Interviewer: The target is a head decoration protein from Clostridium: MDLFKKEGEFIPDSLFAGNDIPVLVEGITIASGQKLKRGTVIGIVTESKLAKKVDSSVSDGSENPECILTDDVDATNANVKSTGYISGYFNRSSLIVGDSDNIETYKNKLRILGIFVK

The starting nanobody, numbered sequentially along its chain, is: QVQLVESGGGLVQAGGSLRLSCAASGRTSSVKATGWFRRAPGKEREFVATISSDDLILFYTDSVKGRFTISRDHAKNTVSLQMNSLRPEDTAVYYCAAGDRLRALYEEERYNYWGQGTRVTVSA

This is the structural model for those sequences.
Amino acid sequence: MDLFKKEGEFIPDSLFAGNDIPVLVEGITIASGQKLKRGTVIGIVTESKLAKKVDSSVSDGSENPECILTDDVDATNANVKSTGYISGYFNRSSLIVGDSDNIETYKNKLRILGIFVK
Amino acid sequence: QVQLVESGGGLVQAGGSLRLSCAASGRTSSVKATGWFRRAPGKEREFVATISSDDLILFYTDSVKGRFTISRDHAKNTVSLQMNSLRPEDTAVYYCAAGDRLRALYEEERYNYWGQGTRVTVSA
């Protein structure tokens, strides 16, 4: 069994599929008008640099995944600073995309970013 | 060390088209993305378009969407920018850039190698 050092974020929730790969985070700013849950797949709007739930039907840049949201965020009335996981192993069933979207659309893009979906 | 050489710039009337090319040489195996930036007279250099080395991730700045197309020729190891419906505000020196990371590809700071630039002038 591996030690609980930095990977000591061995969290017994359903988001992570394991601790074999270091989990790294990076800062993001969630665009206003959204209320998002931990595990949401995030893209960045190119012009504004603001983060949104990925959407395969748009072309503003947020059709490309960048990270996995670390915490629930309520950005209904304002932009909100948060963080996203930029690496790790994740359970497919715990990742969130839009109702008319599909996590499989993003799997290859996530993989080349170092974000692996089981 | 990666060297980038742009070509295809020139003078064109508004509504016309140009195709820019960026040839990469040297230790290109570490390149994860290749993109285009431009610098208009008196302005800061700005992002135009980028493509990841496996062609899966593409970004365009809003002002060029639907008019410009970035693509890669893997056999020639070149990245091209097809510029259609050109406007006077597209007048700039266009720079090819290459980076060894896949995150935030619209940010100039993510690019390690830069070409010398090719001038595009769009007359009214």

Designer: Every structure and every effect on binding here is a computed prediction, not a measurement.

Interviewer: The first step is E107D, in the binder's CDR3. What does the glutamate touch, and what happens when it is shortened?

Designer: E107 lies against the target's K49 and forms a salt bridge with it. The variant is predicted to bind worse and has no reliable placement on the target. Aspartate keeps the charge, so reach may be what it lacks.

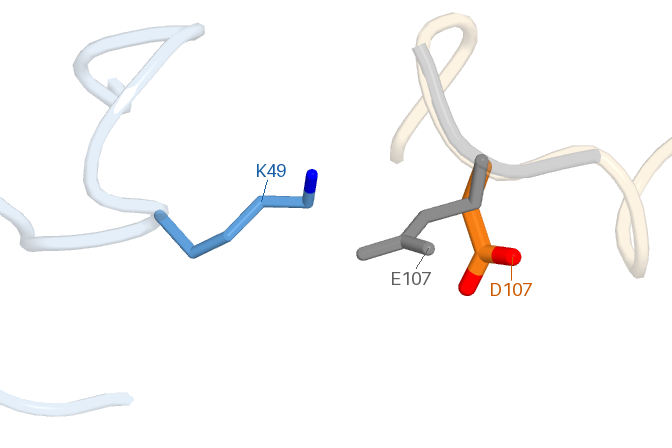
E107D beside target K49, with the old side chain gray, the new one orange and the target blue. Each close-up shows one of several predicted models, with close polar atoms joined by dashes; the text goes by what most predictions agree on, which may be fewer bonds.

Interviewer: What about R103I, in the same loop?

Designer: R103 rests against the target's I86. With isoleucine the design ranks worse, and its position is uncertain. A hydrophobic neighbour might seem to suit isoleucine, but a short, branched side chain probably cannot follow arginine's path.

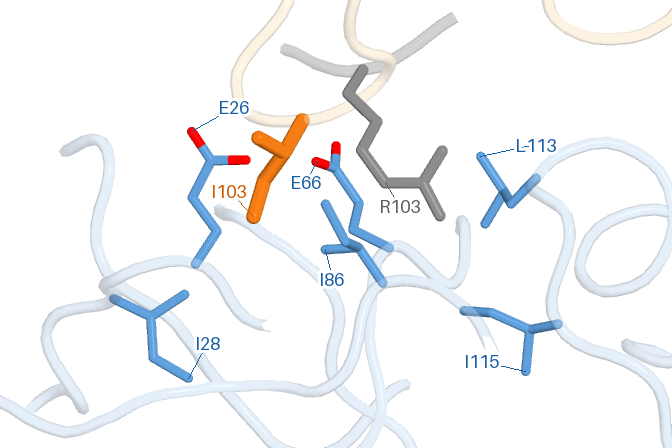
R103I among target residues E26, I28, E66, I86, L113 and I115.

Interviewer: And E107S, back at the salt bridge to target K49?

Designer: Predicted binding is far weaker, with no dependable contacts to inspect. Serine gives up both length and charge, which may be why it costs more than aspartate. The start remains the working design.

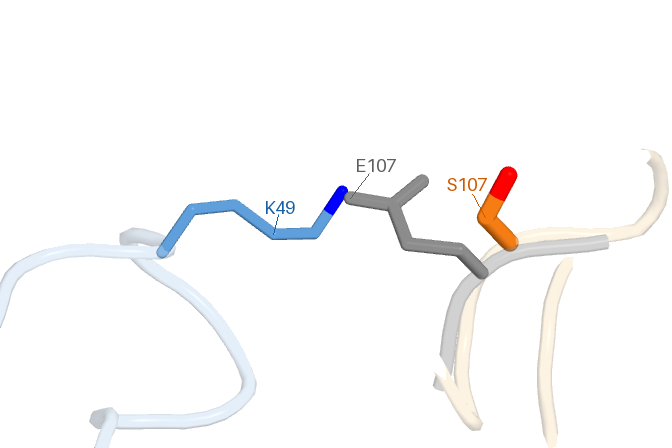
E107S overlaid on the earlier pose, next to target K49.

Interviewer: A104L enlarges a CDR3 residue that only grazes the target's E66. Does that matter?

Designer: The ranking is essentially unchanged, so alanine stays. Leucine merely brushes target I44 and E66, apparently burying too little surface to help.

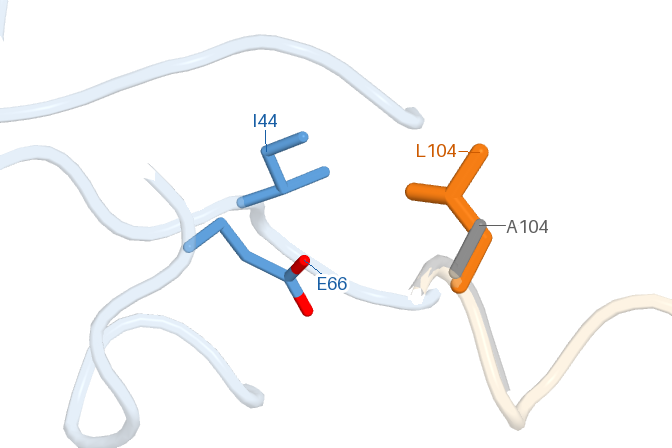
A104L with target residues I44 and E66.

Interviewer: Y106W changes the CDR3 ring that sits against target I44, T46 and K49. How does it fare?

Designer: The modelled interface improves, and this becomes the working design. Tryptophan keeps those neighbours and also reaches the target's E66. Its larger ring system probably covers the patch more fully, including the carbon-rich parts of the charged side chains.

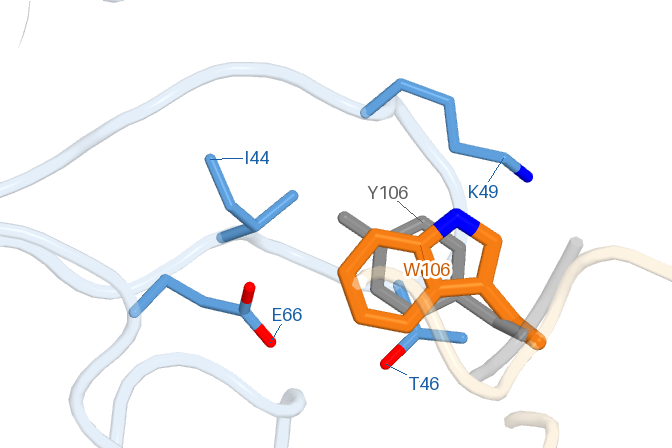
Y106W with target residues I44, T46, K49 and E66.

Interviewer: In CDR2, L56 touches the target's N108 and I112. What does L56K do?

Designer: It is predicted to destabilize the complex greatly, leaving no clear binding arrangement. Lysine would put a charge beside the nonpolar I112 and near the target's own K109, and either could be unfavourable.

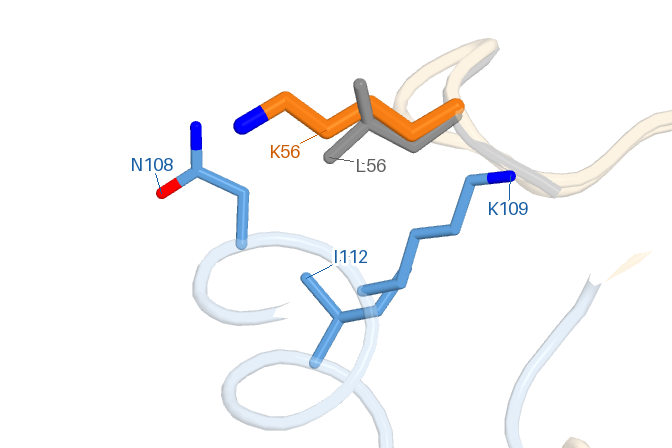
L56K overlaid on the earlier pose, with target N108, K109 and I112.

Interviewer: Next is R103V. What is the arginine doing in the working design now?

Designer: It still meets target I86, and now forms salt bridges to E26 and E66. Valine ranks far worse and cannot be placed with confidence. It can neither reach as far nor pair with those acids, which likely explains the loss.

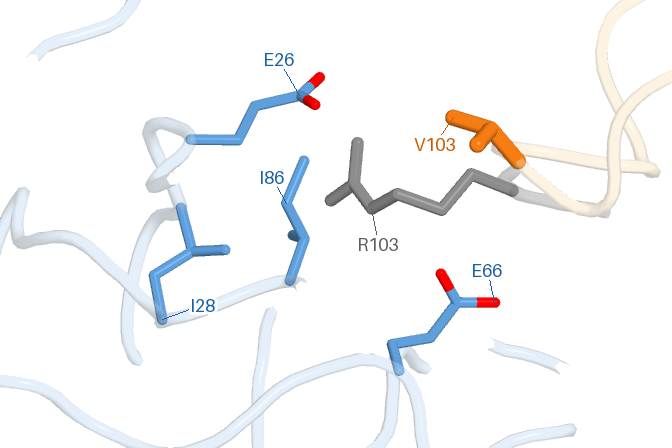
R103V overlaid on the earlier pose, with target E26, I28, E66 and I86.

Interviewer: R103K puts another positive side chain by those same glutamates. What follows?

Designer: It too is predicted to bind far worse, and its contacts are uncertain. Charge alone seems insufficient. Arginine's flat guanidinium group donates hydrogen bonds in a geometry that lysine's amine cannot copy.

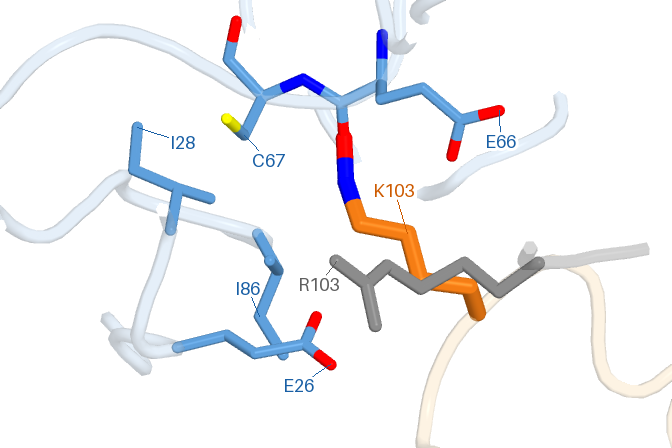
R103K among target residues E26, I28, E66, C67 and I86.

Interviewer: What about I57D, where CDR2 leans on the target's helical residues K109, I112 and L113?

Designer: The modelled interface deteriorates sharply, and no trustworthy arrangement emerges. Aspartate could in principle pair with K109, but stripping water from its charge beside I112 and L113 probably costs more.

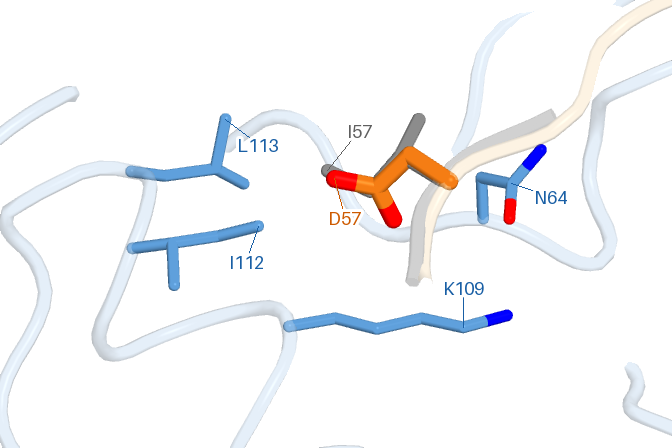
I57D overlaid on the earlier pose, with target N64, K109, I112 and L113.

Interviewer: L102, in CDR3, also contacts target I112. How does L102N rank?

Designer: Far worse, with the binder's placement in doubt. Asparagine is close to leucine in size, but its amide is presumably a poor partner for that nonpolar surface.

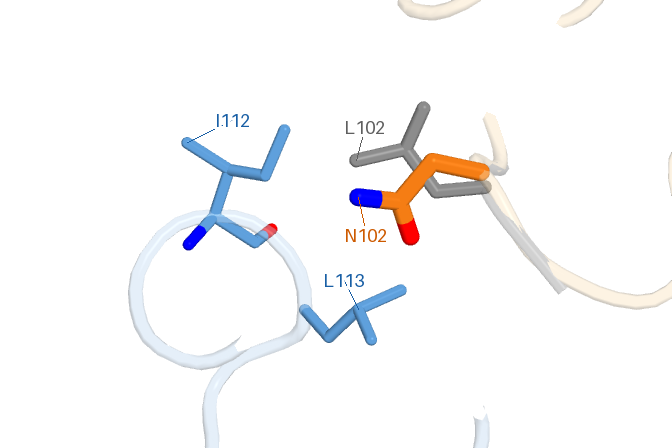
L102N overlaid on the earlier pose, with target I112 and L113.

Interviewer: And I57H, replacing the isoleucine beside target K109, I112 and L113 with a ring?

Designer: Predicted binding is much weaker, and the new contacts cannot be trusted. Taken with aspartate, this suggests the site prefers an aliphatic side chain to a polar one. The working design still carries only Y106W.

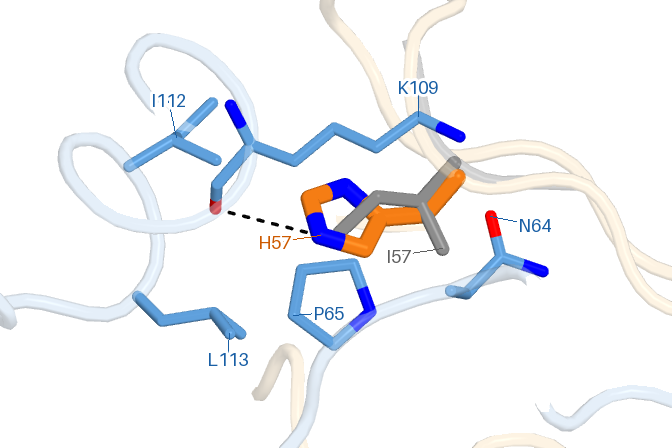
I57H among target residues N64, P65, K109, I112 and L113.

Interviewer: A104R returns to the alanine that skims target E66. What is the result?

Designer: It is predicted to bind far better and joins the working design. R104 makes a salt bridge to target E26 and a hydrogen bond to the backbone of G27, while its own backbone bonds to E66. Elsewhere, binder K65 no longer rests against target S59. Since leucine made no real difference here, the gain probably comes from the polar bonds more than from bulk.

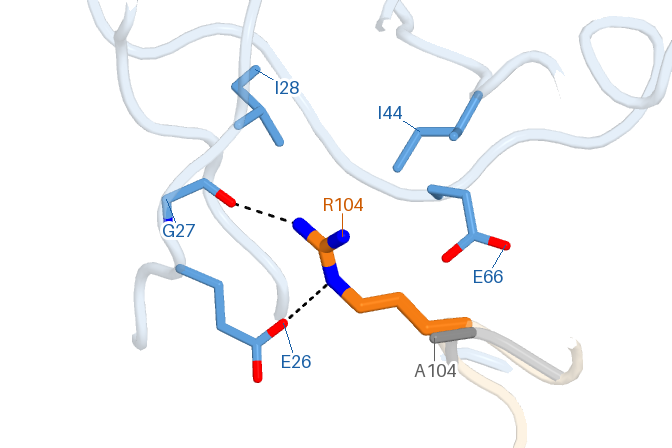
A104R with target residues E26, G27, I28, I44 and E66.

Interviewer: With R104 present, W106Y restores the original ring where tryptophan covers target I44, T46, K49 and E66. What happens?

Designer: The reversal ranks far worse. Tyrosine retains I44, T46 and K49 but loses E66, supporting the idea that the broader ring matters even alongside R104. Tryptophan stays.

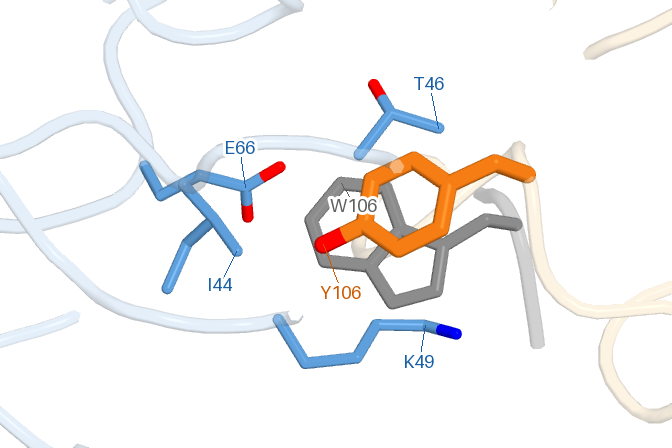
W106Y with target residues I44, T46, K49 and E66.

Interviewer: What does R103N replace at this step, and with what effect?

Designer: R103 now hydrogen-bonds to the backbone of target E66 and lies along I86 and L113. The mutation is predicted to destabilize the complex severely, and no convincing placement results. Asparagine can donate hydrogen bonds, but is probably too short to make this one.

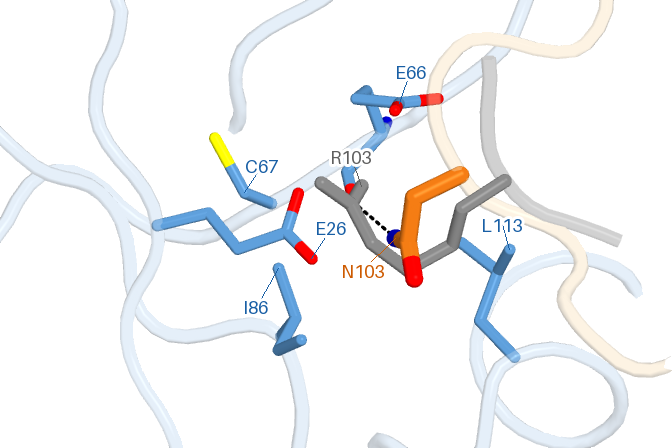
R103N among target residues E26, E66, C67, I86 and L113.

Interviewer: L102T puts threonine where leucine meets target I112. How does that compare?

Designer: Predicted binding is far stronger, so the working design takes it. T102 touches both I112 and L113. CDR2 adjusts too: binder I57 gains contact with target N64, while L56 and I57 both lose I112. Threonine's compact branch offers a methyl group that asparagine lacks and may fit more snugly than leucine, though the contacts do not fully explain so large a gain.

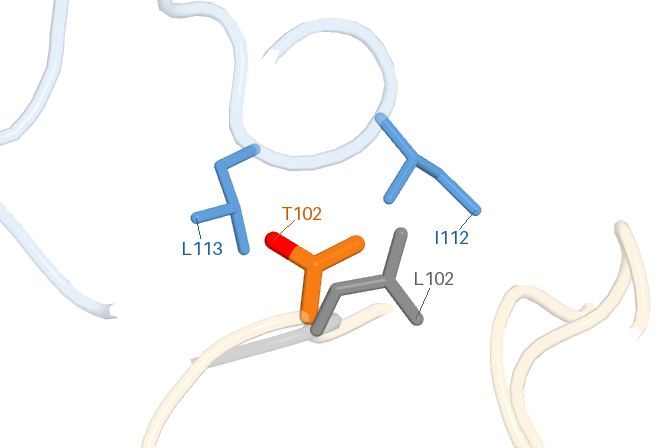
L102T with target residues I112 and L113.

Interviewer: Binder L56 now touches only the target's N108. What does L56F bring?

Designer: It ranks about the same, and leucine is kept. Phenylalanine contacts N108 and K109, and binder I57 regains target I112. The position seems to tolerate a larger nonpolar group, but added contacts need not mean stronger predicted binding.

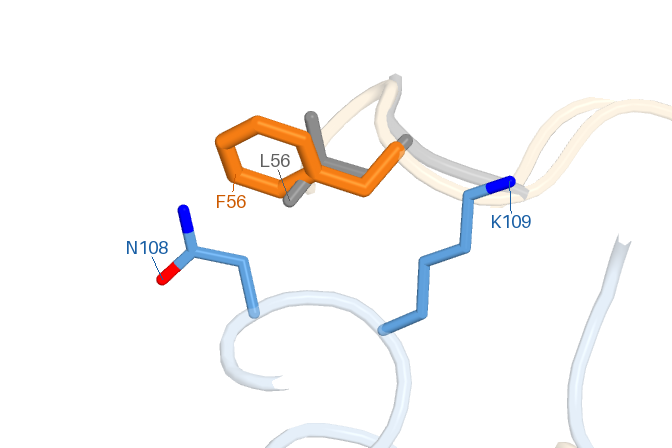
L56F with target residues N108 and K109.

Interviewer: R104G changes the residue bonded to target E26, G27 and E66. What is predicted?

Designer: Much weaker binding, with no reliable model of the complex. Glycine has no side chain to reach E26 or G27, and its flexibility may also loosen the loop.

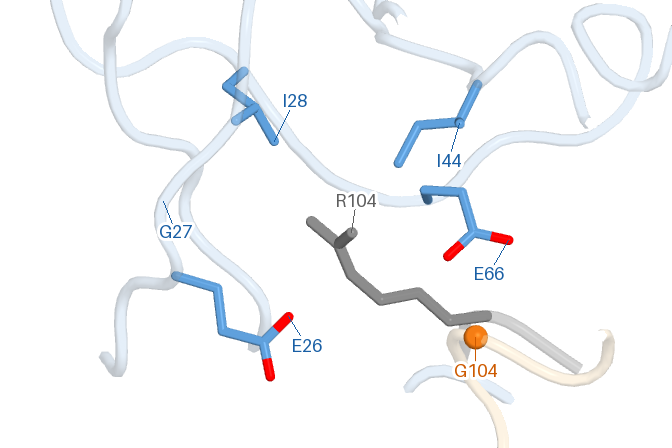
R104G overlaid on the earlier pose, with target E26, G27, I28, I44 and E66.

Interviewer: And R103Y?

Designer: R103 at this point nestles against target E66, I86 and L113 and hydrogen-bonds to the backbone of each. With tyrosine the design ranks far worse, and its placement is unclear. A rigid ring tipped with a hydroxyl probably cannot reproduce that network, so arginine stays.

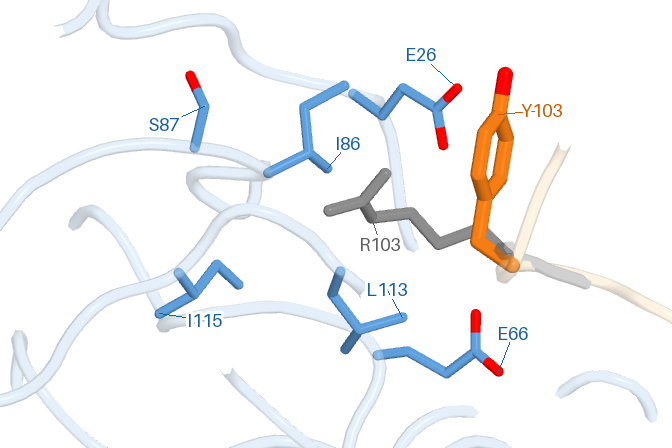
R103Y overlaid on the earlier pose, with target E26, E66, I86, S87, L113 and I115.

Interviewer: Which design ranks best overall?

Designer: The one carrying L102T, A104R and Y106W. It is predicted to bind far better than the start, with a confidently modelled interface. Its sequence is: QVQLVESGGGLVQAGGSLRLSCAASGRTSSVKATGWFRRAPGKEREFVATISSDDLILFYTDSVKGRFTISRDHAKNTVSLQMNSLRPEDTAVYYCAAGDRTRRLWEEERYNYWGQGTRVTVSA

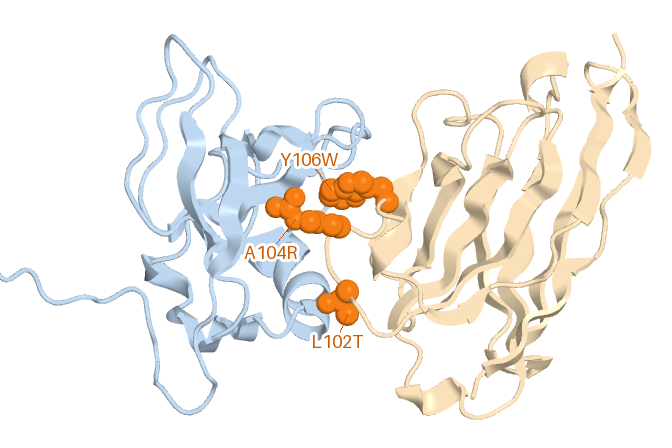
The whole final complex, with the target pale blue, the binder pale orange and the side chains that differ from the start as orange spheres.

Interviewer: What does this target want from a binder?

Designer: The predictions favour a CDR3 that combines polar bonds with close packing. Arginine suits position 103, where it bonds to the target backbone at E66, I86 and L113, and every replacement tried ranks worse, even lysine. Arginine at 104 engages target E26 and G27. Position 106 prefers tryptophan's broad ring over target I44, T46, K49 and E66, while 102 does best with compact threonine against I112 and L113.

In CDR2, they favour nonpolar side chains beside the target helix bearing N108 and K109: leucine or phenylalanine at 56, and isoleucine at 57. Glutamate is preferred at 107, although that evidence comes from the starting design, and its salt bridge to target K49 is not among the final contacts.

The changes they argue against are lysine at 56, aspartate or histidine at 57, asparagine at 102, giving up arginine at 103 or 104, returning to tyrosine at 106, and shortening the side chain at 107.